# Nanobody variants against an eL8/eL30/eS12/Gadd45 domain protein

The target was ribosomal protein eL8/eL30/eS12/Gadd45 domain-containing protein.

Target sequence: MITTKQRLLQLLGLAQRASKIVSGEPQVLTAIRTQSAKLVFVGSDSGQATAKKIRDKCHYYQIDITEALSKQELSMALGRKRTVIAVVDQGFAKKMAQLVNQMQTG

Starting nanobody, numbered sequentially along the chain: EVQLVESGGGVVQPGRSLRLSCAASGFTISGYKMHWVRQAPGKGLEWIGNIWSDGDIIYNPSLKSLVTISRDDSTNTLYLQMNSLRAEDTAIYYCARLKHLFYGDGYWGKGTLVTVSS

All structures and effects described here were computed, and none was confirmed by experiment.

## The CDR2 and CDR3 loops

In round 1, the binder with N50Q/F102T was predicted to outbind the starting design. In CDR3, F102 had rested against target E67. The smaller threonine kept that contact and added hydrogen bonds to target T66 and the backbone of E67 and A68, suggesting that this loop suited a polar partner. In CDR2, Q50 only grazed the target, as N50 had. The two mutations were not separated, and both were carried forward in the reference, the best design so far.

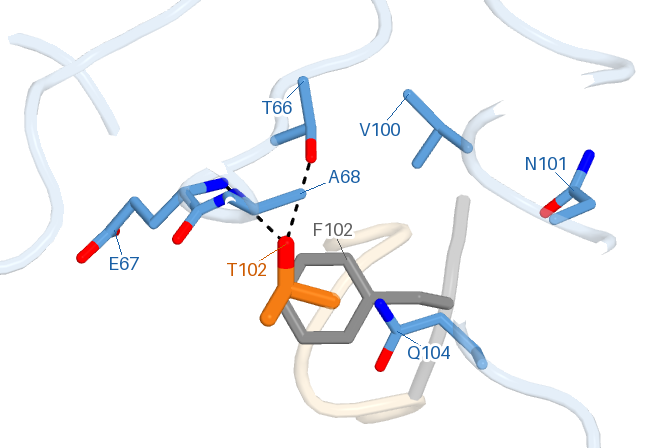
F102T beside target T66, E67 and A68, with the old side chain in gray, the new one in orange and target residues in blue. These views use one predicted model apiece and draw its polar contacts as dashes; the description keeps to bonds found in a majority of the models.

In round 2, W52M/D56G yielded a far looser predicted binder than the reference. In CDR2, W52 had lain against target Q90, A93 and K94, while D56 had formed a salt bridge with that lysine. The variant could not be placed reliably on the target, so its contacts were unknown, but removing both a broad ring and a complementary charge plausibly undermined this patch.

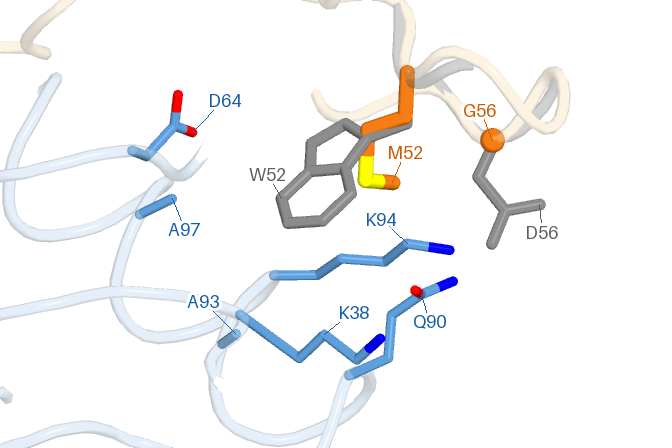
W52M/D56G laid onto the earlier design's pose, near target Q90, A93 and K94.

In the Q50N/W52Y/H100G variant of round 3, the predicted interaction was greatly strengthened. Binder position 50 returned to asparagine, and Y52 kept an aromatic ring against target K94. In CDR3, H100 had touched target R55, I65, T66 and E67, with a hydrogen bond to the last, whereas glycine only brushed target D64 and I65.

Lost contacts do not readily explain a gain. Glycine may have let the loop settle differently, since binder L101 gained packing against target T66, and binder Y103 against target Q104, although no mutation could be credited alone. This variant became the reference.

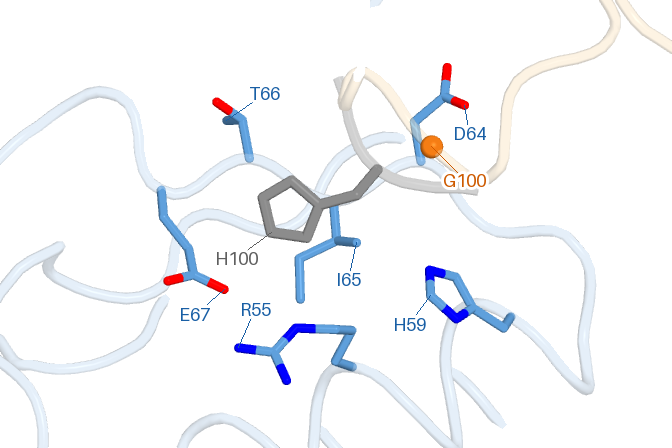
H100G among target R55, D64, I65, T66 and E67.

In round 4, the binder with N50Y/Y52Q/L101H was predicted to underperform the reference severely. In CDR3, L101 had nestled against target D64, T66, A97 and V100, while its backbone hydrogen-bonded to target I65 and Q104. No dependable arrangement emerged for the variant. Polar histidine probably suited that partly hydrophobic site poorly, but CDR2 had also lost a ring at position 52 and gained one at 50.

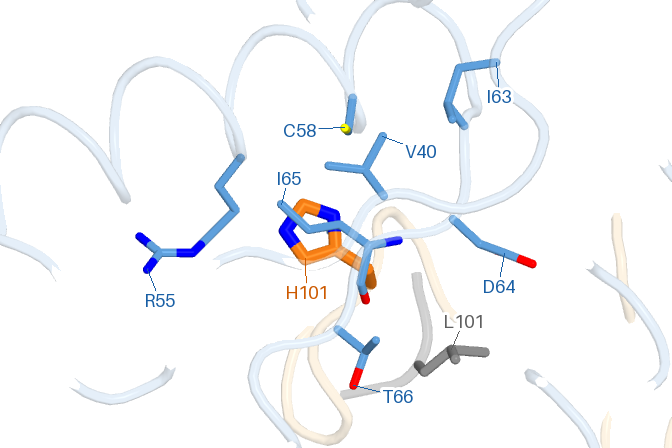
L101H superimposed on the earlier design's pose, near target D64, I65 and T66.

I58L/G100M, applied in round 5, yielded a much looser binder in the prediction. In CDR2, L58 retained the contact with target Q98 and also reached K94, while binder D54 lost its salt bridge to that lysine. In CDR3, M100 lay against target R55, I65 and E67, much as histidine once had. The lost ion pair or the return of bulk at position 100 may have outweighed the added packing.

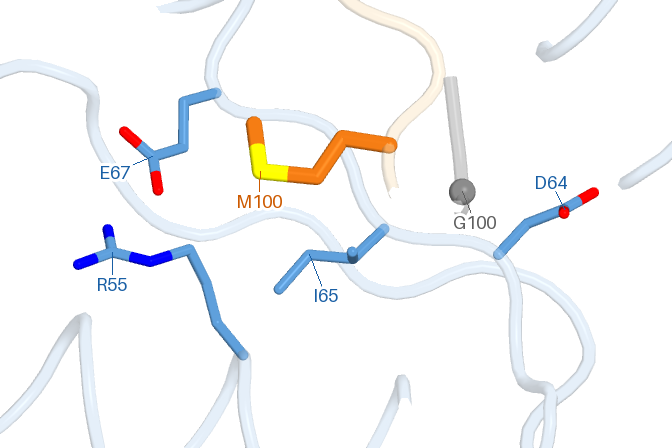
G100M beside target R55, I65 and E67.

## Charged contacts and their neighbors

In the K33T/L101I/T102H variant of round 6, the modelled interaction was sharply weakened. K33 in CDR1 had formed a salt bridge with target D64, which threonine could not replace. Isoleucine kept binder position 101 hydrophobic but branched closer to the backbone, and histidine enlarged position 102, where threonine by then only skimmed target Q104. Without a trustworthy pose, the effects of charge and shape could not be distinguished.

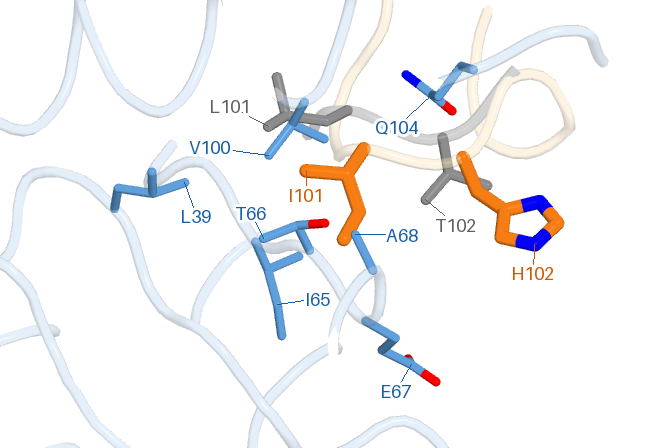
L101I/T102H laid onto the earlier design's pose, near target L39, T66, V100 and Q104.

In round 7, the binder with Y52Q/K99Q fell far short of the reference in predicted binding. Y52 had leaned on target K94, and K99 in CDR3 on target H59. Both contacts paired a ring with a lysine, whose long carbon chain can lie along a flat surface. Glutamine may have been a poor substitute in either pair, although the variant's position was too uncertain to show this.

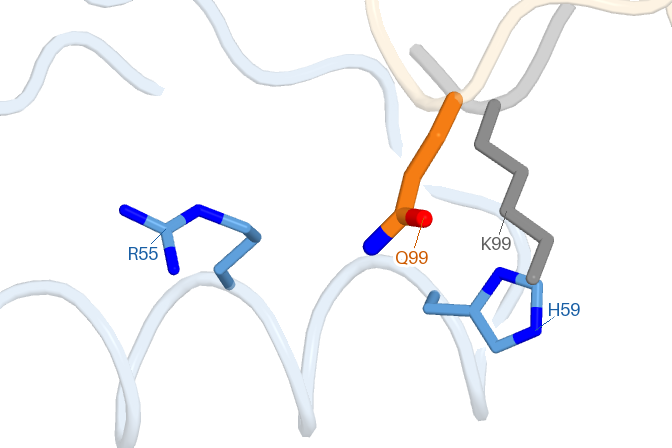
K99Q beside target R55 and H59.

In round 8, Y52T/I58V/Y103V gave a binder expected to hold the target far more loosely. All three side chains became smaller. In CDR2, Y52 and I58 had covered target K94 and Q98, while Y103 in CDR3 had spread across target Q104, T105 and G106. No convincing complex was obtained, perhaps because packing surface had been removed from both loops at once.

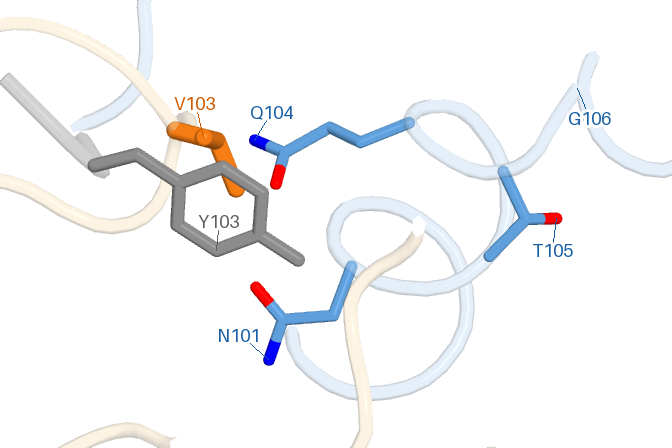
Y103V near target Q104, T105 and G106.

In the D56F/Y103V variant of round 9, the computed interaction was again much weaker. Phenylalanine removed the charge that had paired binder D56 with target K94, and valine removed the ring that had lain along target Q104 to G106. The binding geometry remained unresolved. Y103V had now appeared in two large losses, which cast suspicion on it without isolating its effect.

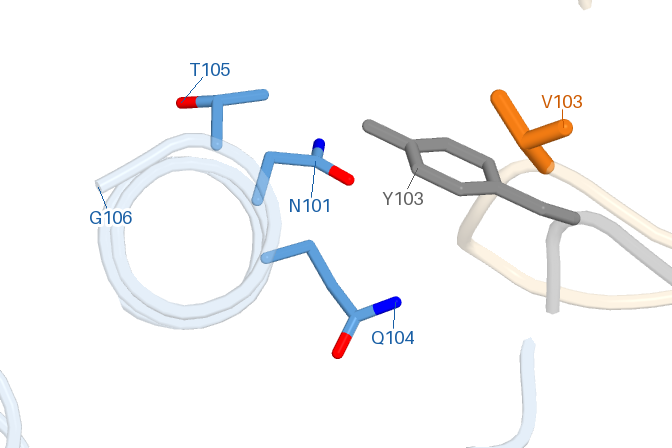
Y103V with target N101 and the Q104 to G106 segment.

In round 10, the binder with Y52P/Y59W/K99R was predicted to trail the reference by a wide margin. Proline removed the aromatic ring facing target K94 and may have distorted CDR2. Binder Y59 had bonded to target Q98 through its backbone, as tryptophan could in principle also do, and arginine preserved the positive charge beside target H59. Proline therefore seemed the likeliest cause on chemical grounds, with no reliable structure to confirm it.

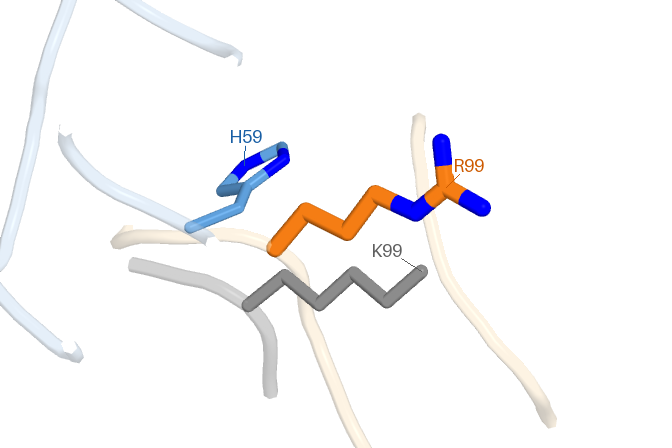
K99R beside target H59.

Y32L/D56N/T102L, applied in round 11, produced a far weaker predicted binder. Y32 in CDR1 had rested on target Q62, and binder D56 had paired with target K94. Asparagine resembles aspartate in shape but cannot form a salt bridge, while leucine at binder position 102 offered no side-chain hydrogen bonds to its polar surroundings. Any of these changes could have mattered, and the new contacts could not be assigned.

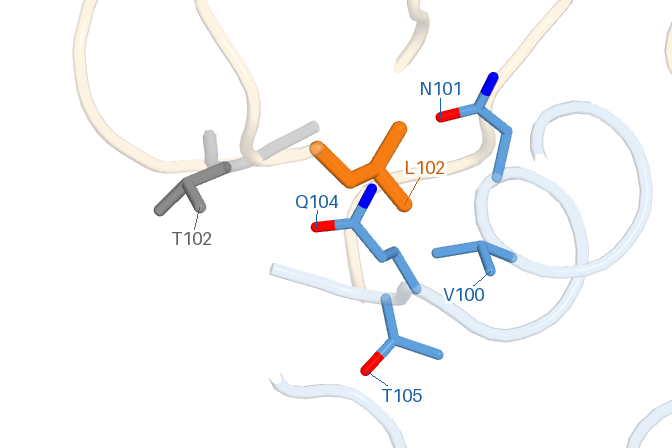
T102L superimposed on the earlier design's pose, near target V100, N101 and Q104.

## CDR3 and the target's C-terminal segment

In the I58Y/L101R/Y103T variant of round 12, the predicted interaction was greatly weakened. Binder R101 formed hydrogen bonds with target N101 and Q104 and still touched V100, but it lost leucine's contacts with target D64, T66 and A97 and the backbone pairing with I65. Binder T103 made no lasting contact, while Y58 touched target K94 as well as Q98. The new polar bonds apparently did not repay the lost CDR3 packing.

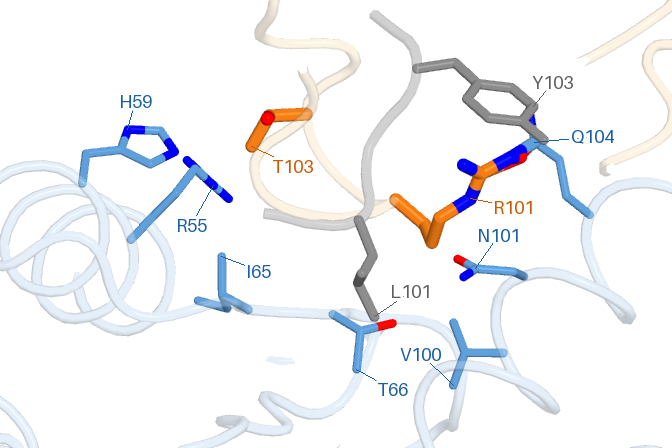
L101R/Y103T among target I65, T66, V100, N101 and Q104.

In round 13, the binder with Y32D/Y103N was expected to bind far less well than the reference. The tyrosines had contacted separate target loops, Y32 at target Q62 and Y103 along target Q104 to G106. Short polar side chains probably could not supply the same broad surfaces, though the variant had no well-defined placement in which to examine them.

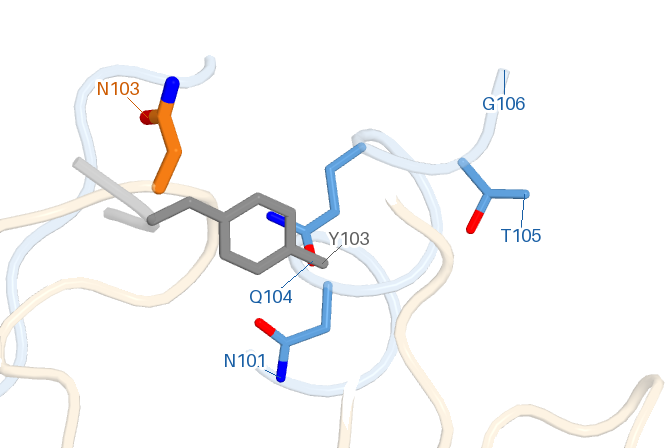
Y103N near target Q104, T105 and G106.

In round 14, Y32Q/G100N/L101T yielded a much looser modelled binder. Q32 scarcely reached target Q62, whereas N100 made fuller contact with target D64 and I65 than glycine had. Binder T101 still touched target A97 and V100 and made side-chain hydrogen bonds to T66 and Q104, but lost the backbone pairing with target I65. As in round 12, added hydrogen bonds seemed a poor exchange for leucine's fit, although the accompanying mutations may have contributed.

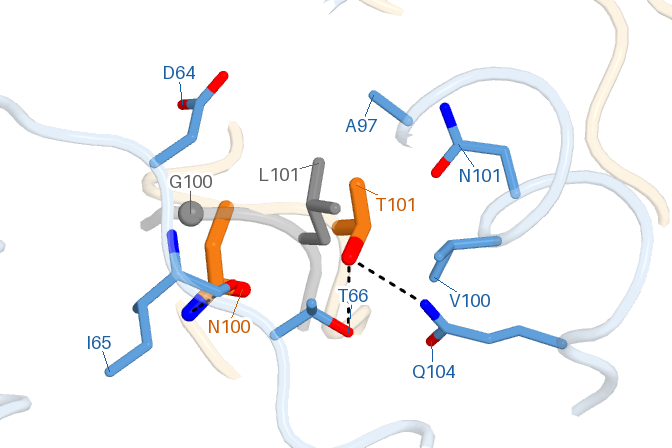
G100N/L101T among target D64, I65, T66, A97, V100 and Q104.

In the T102E/Y103F variant of round 15, the predicted interaction was strengthened. Where binder T102 had only skimmed target Q104, glutamate lay against target T66 and hydrogen-bonded to it and to the backbone of E67. Binder F103 gave up tyrosine's contacts with target T105 and G106, but stayed against Q104 and bonded to it through its own backbone. Binder L101 also reached target L39.

A longer polar side chain beside a retained ring may have seated CDR3 better. Both mutations were carried forward, replacing the reference that had stood since round 3.

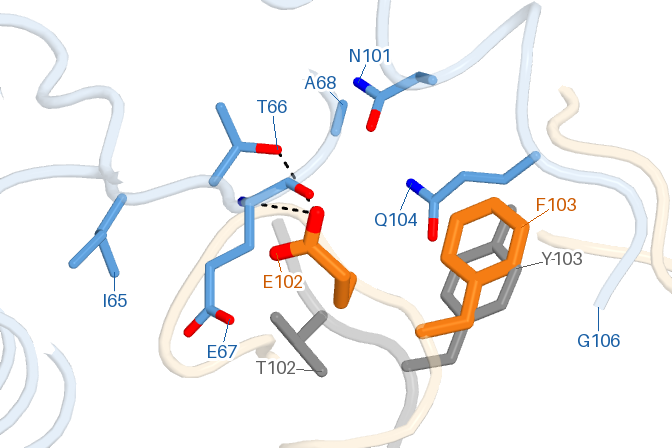
T102E/Y103F beside target T66, E67 and Q104.

In round 16, the binder with Y32R/I58E/F103P was predicted to underperform the new reference heavily. Charged residues replaced those resting on target Q62 and Q98. Proline removed the aromatic ring beside target Q104 and constrained a stretch of CDR3 backbone that had hydrogen-bonded to it. Each change was a plausible liability, but no credible pose was available to separate them.

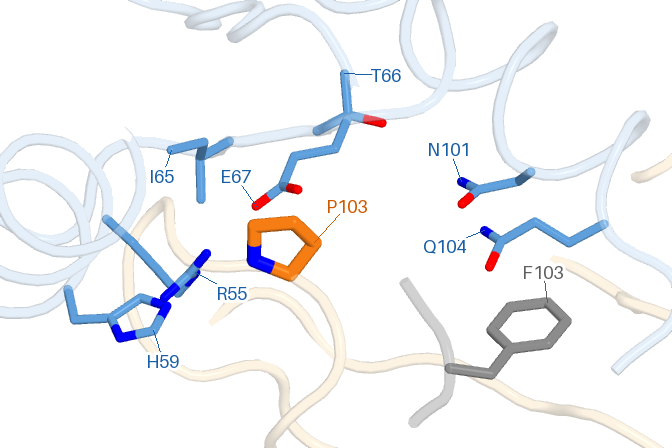
F103P laid onto the earlier design's pose, with target T66, E67, N101 and Q104.

## The flanks of the interface

G31L/G100D, applied in round 17, yielded a binder roughly equivalent to the reference in predicted strength. In CDR1, L31 only grazed target Q62, as glycine had. Binder D100 replaced faint contacts with a salt bridge to target R55, a hydrogen bond to H59 and packing against I65. The cost of stripping water from a charge, or of losing glycine's flexibility, may have offset these additions. The reference was retained.

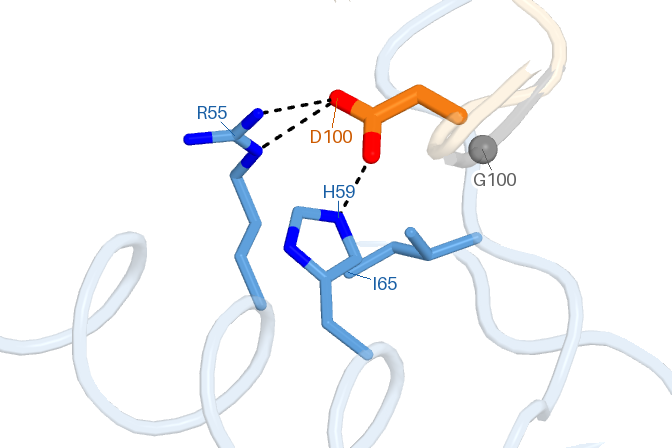
G100D beside target R55, H59 and I65.

In the D54I/K99Q variant of round 18, the computed interaction was weakened. In CDR2, isoleucine barely reached target K94, with which D54 had formed a salt bridge. Binder Q99 still rested on target H59 but lacked the backbone hydrogen bond that K99 had made to it. Either lost polar contact could have explained the decline, and neither mutation was kept.

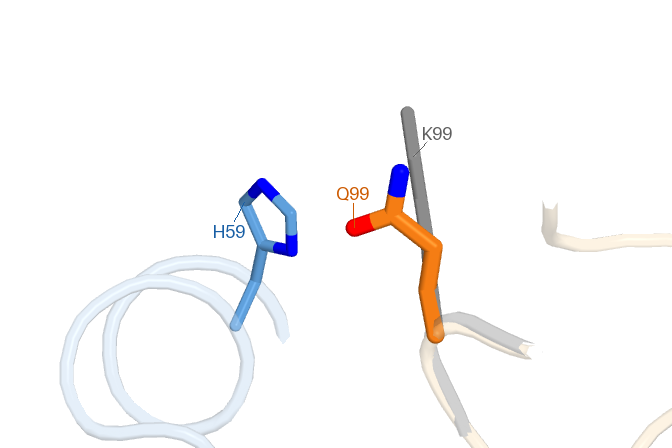
K99Q next to target H59.

In round 19, the binder with Y59F/D105L was predicted to underperform the reference. In CDR2, F59 preserved the backbone hydrogen bond to target Q98. In CDR3, D105 had lightly touched target R55 and H59, and leucine brushed only the histidine. These small contact changes did not explain the result, although losing a negative charge near target R55 may have played a part.

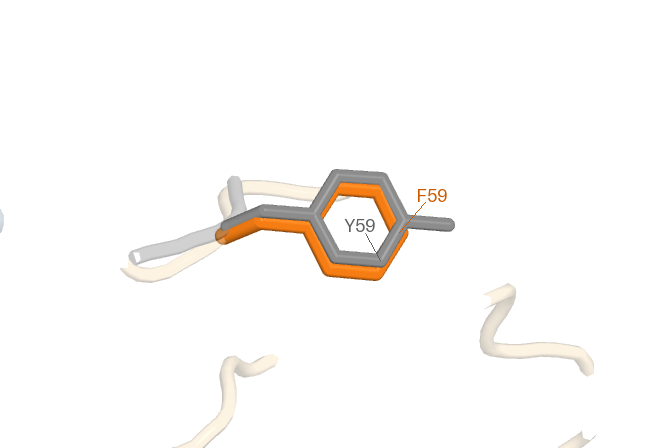
Y59F, with no target residue close enough to be drawn.

## The complete interface

The best design overall came from round 15. It differed from the start by W52Y/H100G/F102E/Y103F and was predicted to bind far better, with a confidently modelled interface.

Final sequence: EVQLVESGGGVVQPGRSLRLSCAASGFTISGYKMHWVRQAPGKGLEWIGNIYSDGDIIYNPSLKSLVTISRDDSTNTLYLQMNSLRAEDTAIYYCARLKGLEFGDGYWGKGTLVTVSS

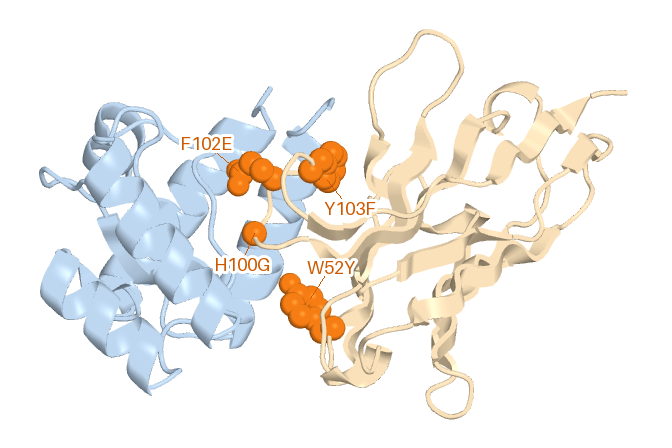
The whole final complex, with the target in pale blue, the binder in pale orange and the side chains that differ from the start as orange spheres.

In CDR3, the predictions favored leucine at binder position 101, packed among target L39, T66, A97 and V100 with its backbone paired to target I65. Beside it, they favored a hydrogen-bonding residue at 102, such as glutamate, facing target T66 and E67, and an aromatic ring at 103 against target Q104. Binder position 100 did best as glycine, with aspartate tolerated.

In CDR2, the favored arrangement surrounded target K94 with an aromatic residue at binder position 52 and aspartates at 54 and 56. Binder I58 and the backbone of Y59 met target Q98, supported by the unvaried framework residues W47 and P61 along the same target helix. Elsewhere, binder Y32, K33 and K99 engaged target Q62, D64 and H59, respectively.

Because mutations always came in groups, these preferences remained inferences. The predictions disfavored variants that replaced binder L101, removed the aromatic rings at 32, 52 or 103, placed a bulky residue at 100, or neutralized the charges facing target K94 and D64. They favored new hydrogen bonds only where the central packing and salt bridges were preserved.